This worked example follows a small helical binder as replacements are tried in turn, each on the best design so far. The target is a polyketide cyclase/dehydrase and lipid transport-like protein from Actinomycetes. Every structure and every outcome described here is a computational prediction, not a laboratory measurement.

Target sequence: MKQKAVISEAVPGRTEPPPDGYTASATVHVDAPADLVYDIVSNVIGYPEWVAETIRCTWRGTDTEPRVGARFKGTNKYRWRRWTTKCMVTTAEQGRHFEFSVDPVLIAKLWRREPFALWGYRIVPTANGTEVTEYTRRLEPRLATLWMNRILLGIGDRDVHNQHNIDKSVVSLKTYAESRAAA

Starting design: DDKEELKKAEKLANAFLKVMKEEFGDDPDALKEFKKFEKKVKEFLKAQKNGGSDEEIQELMEEVQVLFLAMEKNFPDLFKKFMKDVHKLMNQ

Predicted complex (target, then binder):
């Protein structure tokens, strides 16, 4: 069953349906400078403070900074299920755009070598602050893989679940960023 | 509520496994591969339930998915029919 995105209460400033190429997205206006917002969204080890579902997030290997090619991993929890996703920064445009790829759980030998999804933040300075769009694009098309995610993660519709999480996270980001700007 | 969601997830997994067994059960080689998959799924769910380490859970998840996709590669006609049946299950 298709579920309508719930954007009216939790996502101030959203005026359009998600653009072509986004599986889920939400936009919020933040009363904070664009560079502050960028520093928050690119600080991946801070994600447990405001990102829905993420309970731990650490850099991998020798990476310590959010530059293109830097690798990190996030541990997520939904109800009784935990899983770890491996990620790589694909875009790091200060004050404008931060994006990372989410690797598939399975090894690439049996699957596509392309990422499972892209996840990111587009940032636009405004006269009174910053417009921030959080988005994901699911690149994994195979039905068998999507079913395995349902069985392993206990999530019914991953795209609907992601939209719900994005709606929550942009509101948390707004609150988090504005409190830091006021301090 | 975690108890309710665990029960619901186990029911979903068991229904999924039952449909797969019906499609893979008549070919001895396919059944053998299904039994490996079934065992690993149960190990994965048990590790989640018992609070296994992040590394243990990740390794089990990868093994489950490797076995699942190997069944698609090795028994493509059975797997295609299974996928059709599982779609039917999820429209209930």
């Amino acid at each position: 069953m298709k579920q309508k995105a719930v954007i009216s209460e939790a996502v101030p400033g959203r005026t359009e349906p998600p653009p072509d190429g986004y599986t889920a997205s939400a936009t919020v206006h933040v009363d904070a400078p664009a560079d502050l917002v960028y520093d928050i969204v690119s600080n991946v080890i801070g994600y447990p403070e405001w990102v829905a579902e993420t309970i731990r997030c650490t850099w991998r290997g020798t990476d310590t900074e959010p530059r293109v090619g830097a690798r990190f991993k996030g541990t997520n929890k939904y109800r009784w299920r935990r899983w770890t996703t491996k990620c790589m920064v694909t875009t790091a445009e200060q004050g404008r755009h931060f994006e990372f790829s989410v690797d598939p759980v399975l090894i690439a030998k049996l699957w596509r070598r392309e990422p499972f999804a892209l996840w990111g933040y587009r940032i636009v300075p405004t006269a009174n602050g910053t417009e921030v769009t959080e988005y994901t694009r699911r690149l994994e098309p195979r039905l068998a893989t999507l079913w395995m995610n349902r069985i392993l993660l206990g999530i019914g519709d991953r795209d609907v679940h992601n939209q719900h999480n994005i709606d929550k996270s942009v509101v948390s980001l707004k609150t988090y960023a504005e409190s830091r700007a006021a301090a | 509520d975690d108890k309710e969601e665990l029960k619901k997830a186990e029911k979903l997994a068991n229904a999924f496994l039952k449909v797969m067994k019906e499609e893979f059960g008549d070919d001895p080689d396919a059944l053998k591969e299904f039994k490996k998959f079934e065992k690993k799924v149960k190990e994965f769910l048990k590790a989640q339930k018992n609070g296994g380490s992040d590394e243990e859970i990740q390794e089990l998840m990868e093994e489950v998915q490797v076995l699942f996709l190997a069944m698609e590669k090795n028994f493509p006609d059975l797997f295609k029919k299974f996928m059709k049946d599982v779609h039917k299950l999820m429209n209930q």

The starting design is a bundle of four helices, and all four are predicted to touch the target. On helix 1, binder residues L6 and A9 rest on target W80, E5 forms a salt bridge with target R79, and F16 sits against W147, M148 and I151. Helix 2 adds F37 on M148 and Q48 beside W80 and R81, with the Q48 side chain hydrogen-bonded to the backbone of R82. In the loop that follows, the backbone of G52 also bonds to R82. Helix 3 opens with D54, in salt bridges with R56 and R82, and continues through M61 on W83 and L152 to F68 on A144 and M148. Helix 4 places M83 against L143, A144 and W147. The target thus offers two kinds of surface: one rich in arginine, the other greasy and aromatic.

## Candidate 1: Q65E

Q65, on helix 3 of the binder, is replaced by glutamate. The candidate is expected to bind about as well as the starting design, which remains the best design so far. Q65 touches target V105 and L152; E65 keeps V105 and exchanges L152 for M148. The two side chains are similar in size, which may be why so little changes.

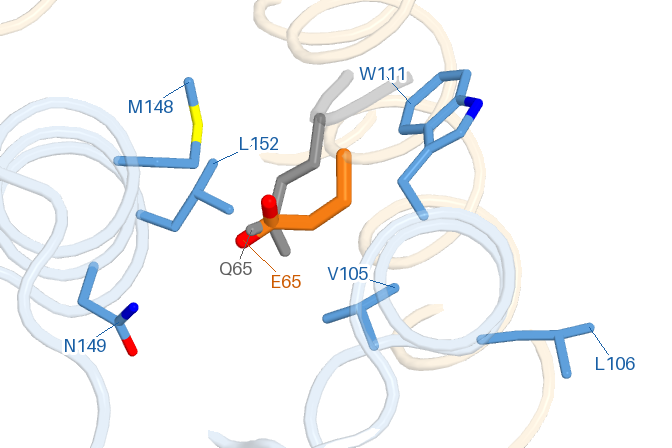
Q65E on helix 3, with the old side chain in gray, the new one in orange and target residues including V105, M148 and L152 in blue. Here and below, any dashes link polar atoms that lie close in one sampled model; a bond that most other predictions lack is treated as absent in the text.

## Candidate 2: F37Y

On helix 2, F37 becomes tyrosine, which adds a hydroxyl to the ring. This is expected to be a weaker binder, and the replacement is dropped. F37 lies against target M148, whereas Y37 holds no steady contact, and nearby Q65 also loses L152. The added polar group probably suits this greasy spot poorly.

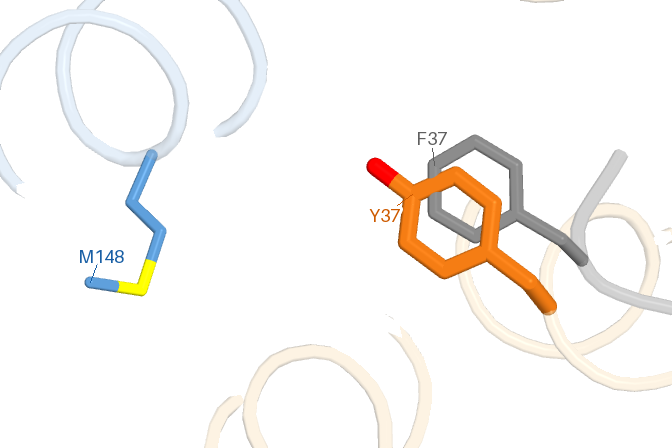
F37Y on helix 2, beside target M148.

## Candidate 3: M83F

M83, on helix 4, gives way to phenylalanine. The modelled interface deteriorates, so methionine stays. F83 still touches all three of M83's partners, L143, A144 and W147, but contacts are lost elsewhere: F16 with M148, Q65 with L152 and F79 with A144. Perhaps the rigid ring fits less easily than the flexible methionine and disturbs its surroundings.

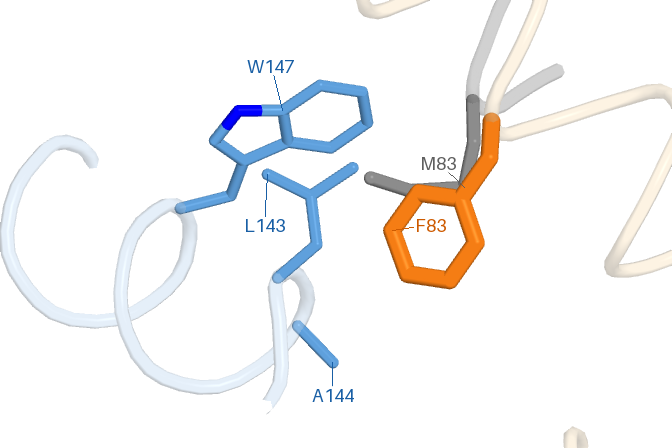
M83F on helix 4, with target residues L143, A144 and W147.

## Candidate 4: L6Y

Near the start of helix 1, L6 is exchanged for tyrosine. The candidate is expected to be a stronger binder and becomes the best design so far, so Y6 is carried forward. The partner is the same before and after: target W80. A plausible reason is that an aromatic ring suits a tryptophan surface better than leucine does.

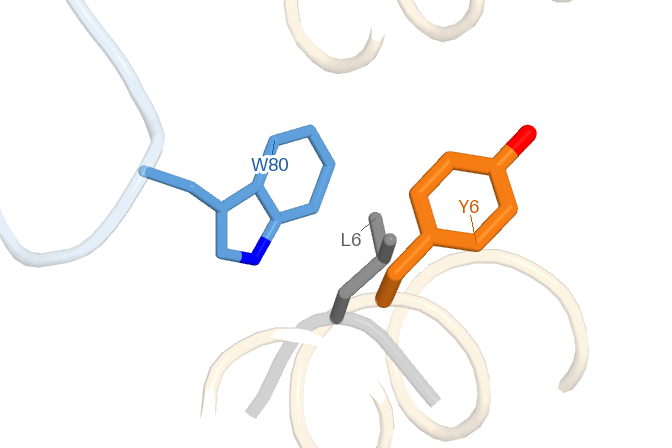
L6Y on helix 1, facing target W80.

## Candidate 5: D54S

D54, at the start of helix 3, is replaced by serine. Predicted binding weakens, and D54 is kept. The aspartate forms salt bridges with target R56 and R82; uncharged S54 makes no steady contact. Bonds from Q48 and G52 to R82 disappear too, as does Q58's contact with T84, while H87 gains a hydrogen bond to W147. Losing the negative charge beside two arginines is the likely cause.

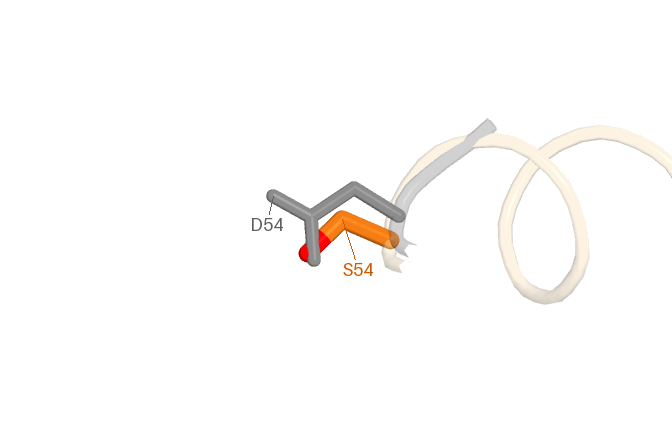
D54S at the start of helix 3, with the old binder laid onto the new pose and no target residue close enough to be drawn.

## Candidate 6: Q65K and N91Y

Two replacements come together: Q65 on helix 3 becomes lysine, and N91, in the tail after helix 4, becomes tyrosine. The pair is expected to be a weaker binder than the best design so far, and neither is kept. Q65 touches target V105, L106 and L152, while K65 only grazes F116 and M148. Y91 gains W147, which N91 does not reach, and D54 gains T75, but F16 loses M148. A charged lysine may sit badly among greasy residues, though the pair cannot show which replacement does the harm.

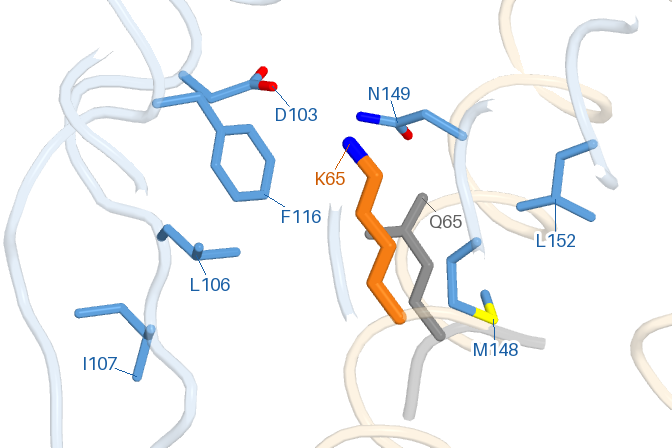
Q65K on helix 3, with target residues including L106, F116, M148 and L152.

## Candidate 7: D54P

Position 54 is tried again, now with proline in place of aspartate. The modelled interface deteriorates, and D54 stays. As with serine, the salt bridges to target R56 and R82 vanish, along with the bonds from Q48 and G52 to R82. New contacts from M61 to L153 and from H87 to W147 do not make up for this. Proline and serine share one lack, a negative charge, which again seems the simplest explanation.

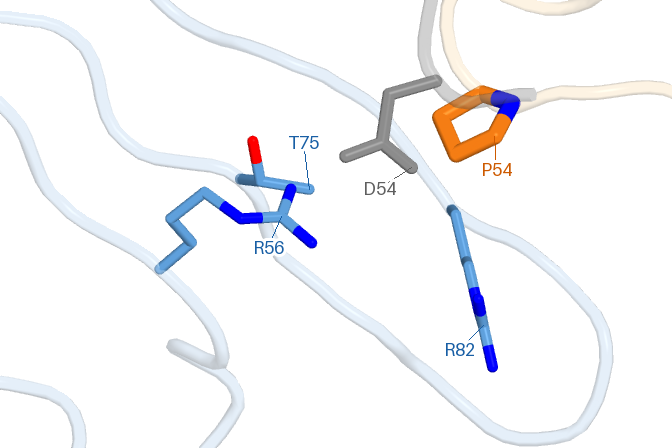
D54P at the start of helix 3, with target residues R56, T75 and R82.

## Candidate 8: L12S and L69I

L12 on helix 1 becomes serine, and L69 on helix 3 becomes isoleucine. Together they are expected to make a weaker binder, so both are set aside. L12 lies against target R150 and I151, but S12 only skims I151. L69 touches I107 and W111, and I69 keeps only I107. E62 gains V105. Small, polar serine probably covers less greasy surface, but the two effects cannot be separated.

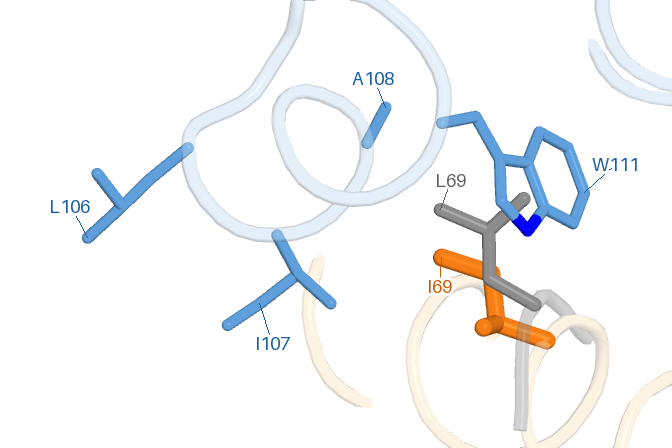
L69I on helix 3, with target residues including I107 and W111.

## Candidate 9: E62R

On helix 3, E62 is swapped for arginine, reversing its charge. Predicted binding is weaker, and the glutamate is retained. Neither residue has a firm hold: E62 lies loosely near target K86, and R62 near L110. Giving up a negative charge close to a lysine may contribute, but contacts this slight explain little.

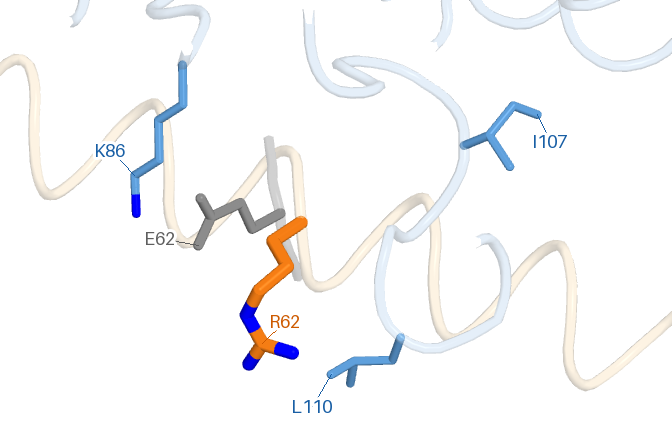
E62R on helix 3, with target residues K86, I107 and L110.

## Candidate 10: F16L

F16, midway along helix 1, is cut back to leucine. The modelled interface deteriorates sharply, and F16 remains in place. The phenylalanine touches target W147, M148 and I151; L16 keeps only I151, and neighboring L12 loses its own contact there. The smaller side chain, without a ring, probably leaves much of this greasy surface uncovered.

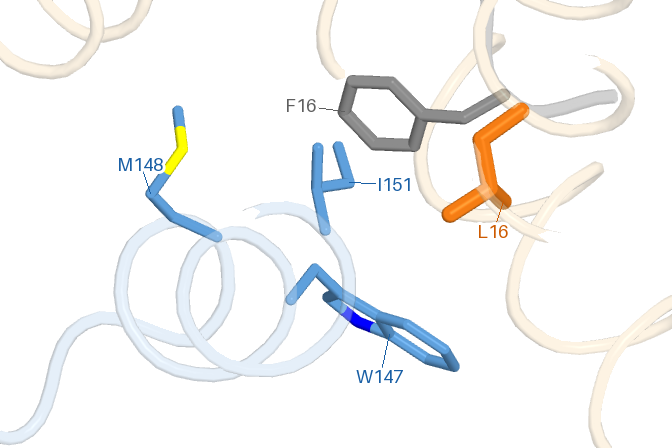
F16L on helix 1, with target residues W147, M148 and I151.

## Candidate 11: M61I

M61, on helix 3, is replaced by isoleucine. This candidate is expected to be a weaker binder, and M61 is kept. Methionine spans target W83 and L152, while I61 touches W83 alone; E62's new contact with V105 does not compensate. The likely reason is reach, since isoleucine is shorter.

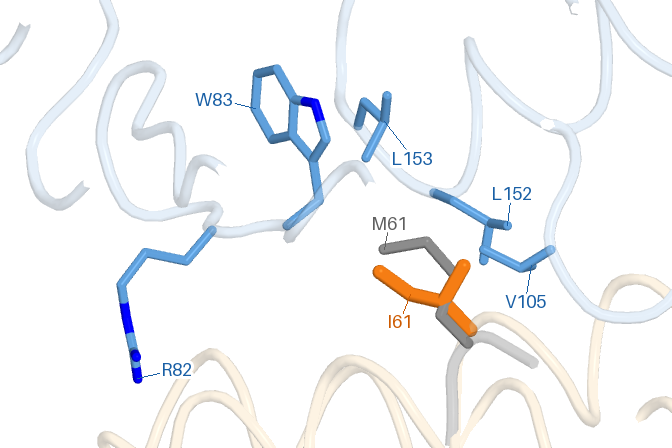
M61I on helix 3, with target residues including W83 and L152.

## Candidate 12: A9V and L12Y

Two helix 1 residues change together, A9 to valine and L12 to tyrosine. Predicted binding is about level with the best design so far, which is left unchanged. V9 keeps target W80 and adds G154; Y12 keeps R150 and I151 and adds W147. D1 and D2 also gain contacts with R79, and D2 with W80. Why these extra contacts bring no predicted benefit is not clear from the model.

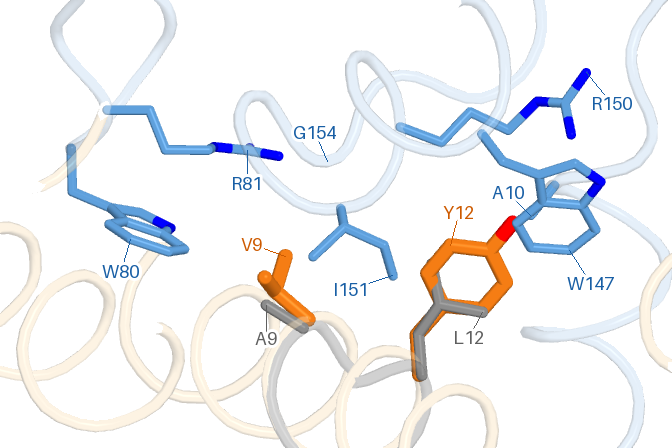
A9V and L12Y on helix 1, with the old binder laid onto the new pose and target residues including W80, W147, I151 and G154.

## Candidate 13: D2I and M83L

D2, at the start of helix 1, becomes isoleucine, and M83 on helix 4 becomes leucine. The pair is expected to be a stronger binder and is the new best design so far; both replacements are carried forward. I2 settles against target W80, which D2 merely grazes. L83 keeps A144 but gives up L143 and W147, E5 loses R79, and H87 gains a hydrogen bond to W147. A greasy side chain beside tryptophan is a reasonable explanation, yet the credit cannot be divided.

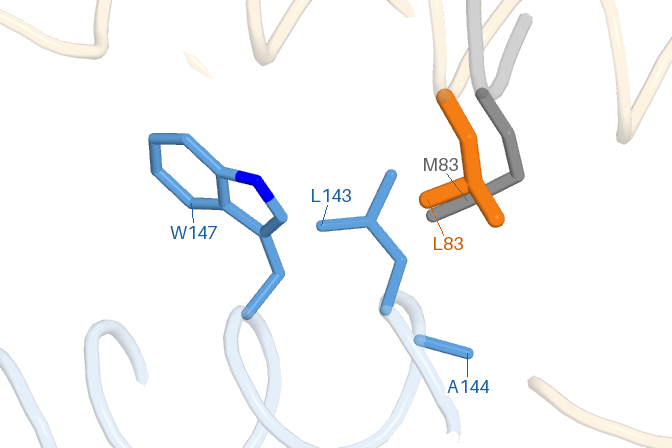
M83L on helix 4, with target residues L143, A144 and W147.

## Candidate 14: M61A

Position 61 returns, this time with alanine replacing methionine. Predicted binding falls by a large margin, and M61 stays. In the best design so far M61 touches target W83; A61 has no steady contact at all. Alanine is probably just too small to reach the target.

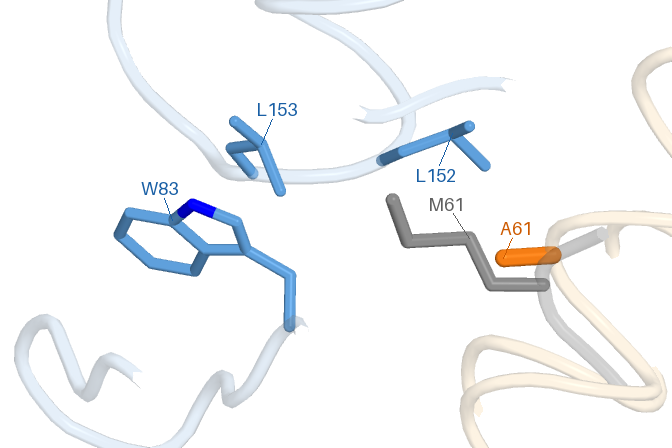
M61A on helix 3, with target residues W83, L152 and L153.

## Candidate 15: F68I and L83F

F68 on helix 3 becomes isoleucine, while L83 on helix 4 becomes phenylalanine. The modelled interface deteriorates greatly, and neither replacement is adopted. F68 lies on target A144 and M148, but I68 only brushes A144. F83 touches L143, A144 and W147, more than L83 does. Meanwhile Q58 loses its bond to the backbone of T84, H87 loses L143, and M61 trades W83 for L152. Losing the ring at 68 may matter, but the pair leaves the blame shared.

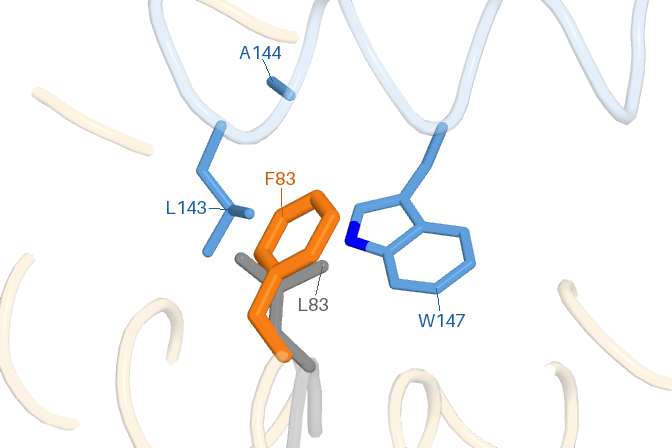
L83F on helix 4, with target residues L143, A144 and W147.

## Candidate 16: Q48R and F79W

Q48 on helix 2 becomes arginine, and F79 on helix 4 becomes tryptophan. The result is expected to be a much weaker binder, and both are rejected. Q48 touches target W80 and R81 and bonds to the backbone of R82. R48 keeps W80 but sits near R81, a like charge, and bonds instead to the backbone of L152. W79 still touches A144. G52 and I57 lose R82, and V66 loses I107. Repulsion between arginines is a likely factor, though F79W is not cleared.

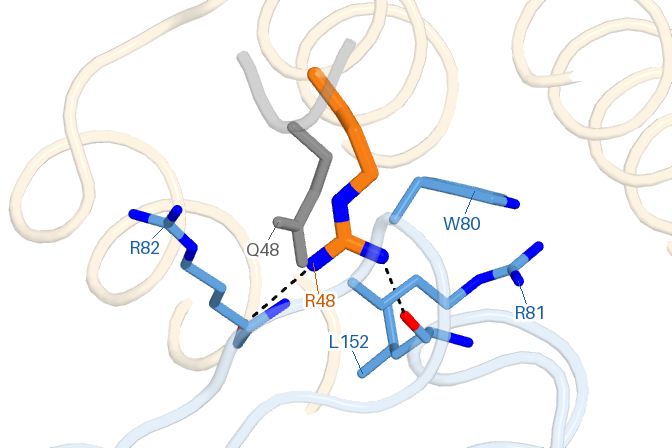
Q48R on helix 2, with target residues W80, R81, R82 and L152.

## Candidate 17: G51E

G51, in the loop between helices 2 and 3, is replaced by glutamate. Predicted binding improves, and E51 joins the best design so far. Both residues come only marginally close to target R82, so the contacts hardly account for the gain. A negative charge near an arginine is at least a favorable change.

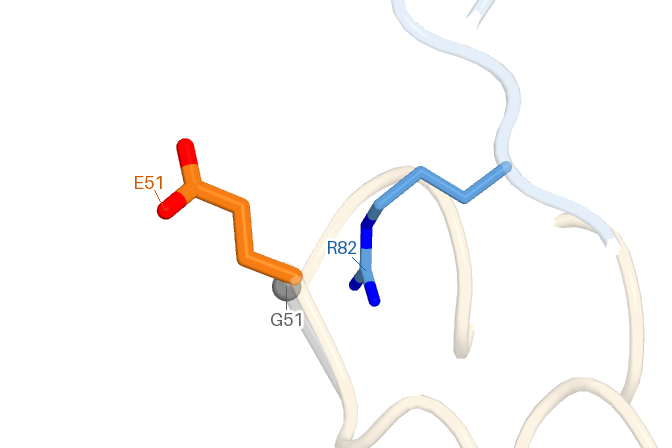
G51E in the loop between helices 2 and 3, near target R82.

## The final design

The last candidate is the overall best, carrying L6Y, D2I, M83L and G51E. It is expected to be a far stronger binder than the starting design.

Final design: DIKEEYKKAEKLANAFLKVMKEEFGDDPDALKEFKKFEKKVKEFLKAQKNEGSDEEIQELMEEVQVLFLAMEKNFPDLFKKFLKDVHKLMNQ

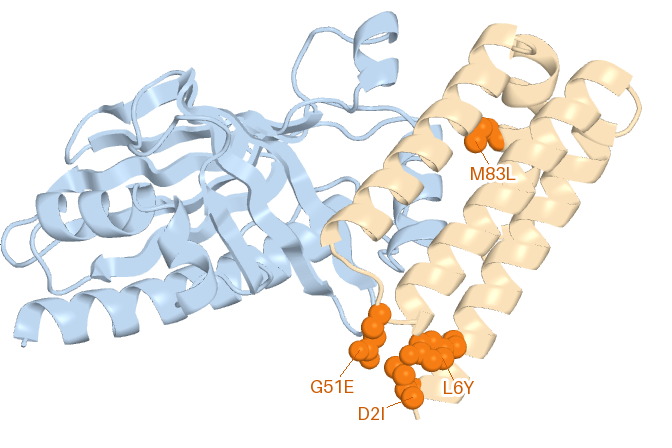
The whole final complex, with the target in pale blue, the binder in pale orange and the side chains that differ from the start as orange spheres.

## What this target wants from a binder

The predictions favor matching the target's two surfaces. Around R56 and R82, they favor a negative charge at position 54: serine and proline both weaken the design. Glutamate at 51 also helps, for less obvious reasons. Arginine is best avoided at 62, and probably at 48, where it was tried only alongside F79W.

Against W80, an aromatic side chain at position 6 is favored over leucine. Isoleucine at 2 looks useful, but it arrived together with M83L.

On the greasy surface, size and shape matter. Phenylalanine is favored at 16 over leucine and at 37 over tyrosine. Position 61 wants the long methionine; isoleucine is weaker and alanine far weaker. At 83, phenylalanine is disfavored against methionine, while leucine is acceptable at least alongside D2I. Phenylalanine at 68 appears worth keeping, though its only test was paired. Position 65 tolerates glutamate, but lysine there is doubtful, as is serine at 12; both were tested only in pairs.

More contacts do not guarantee a better prediction, as A9V with L12Y shows. What to avoid, above all, is trimming the large greasy side chains at 16 and 61 or removing the acid at 54.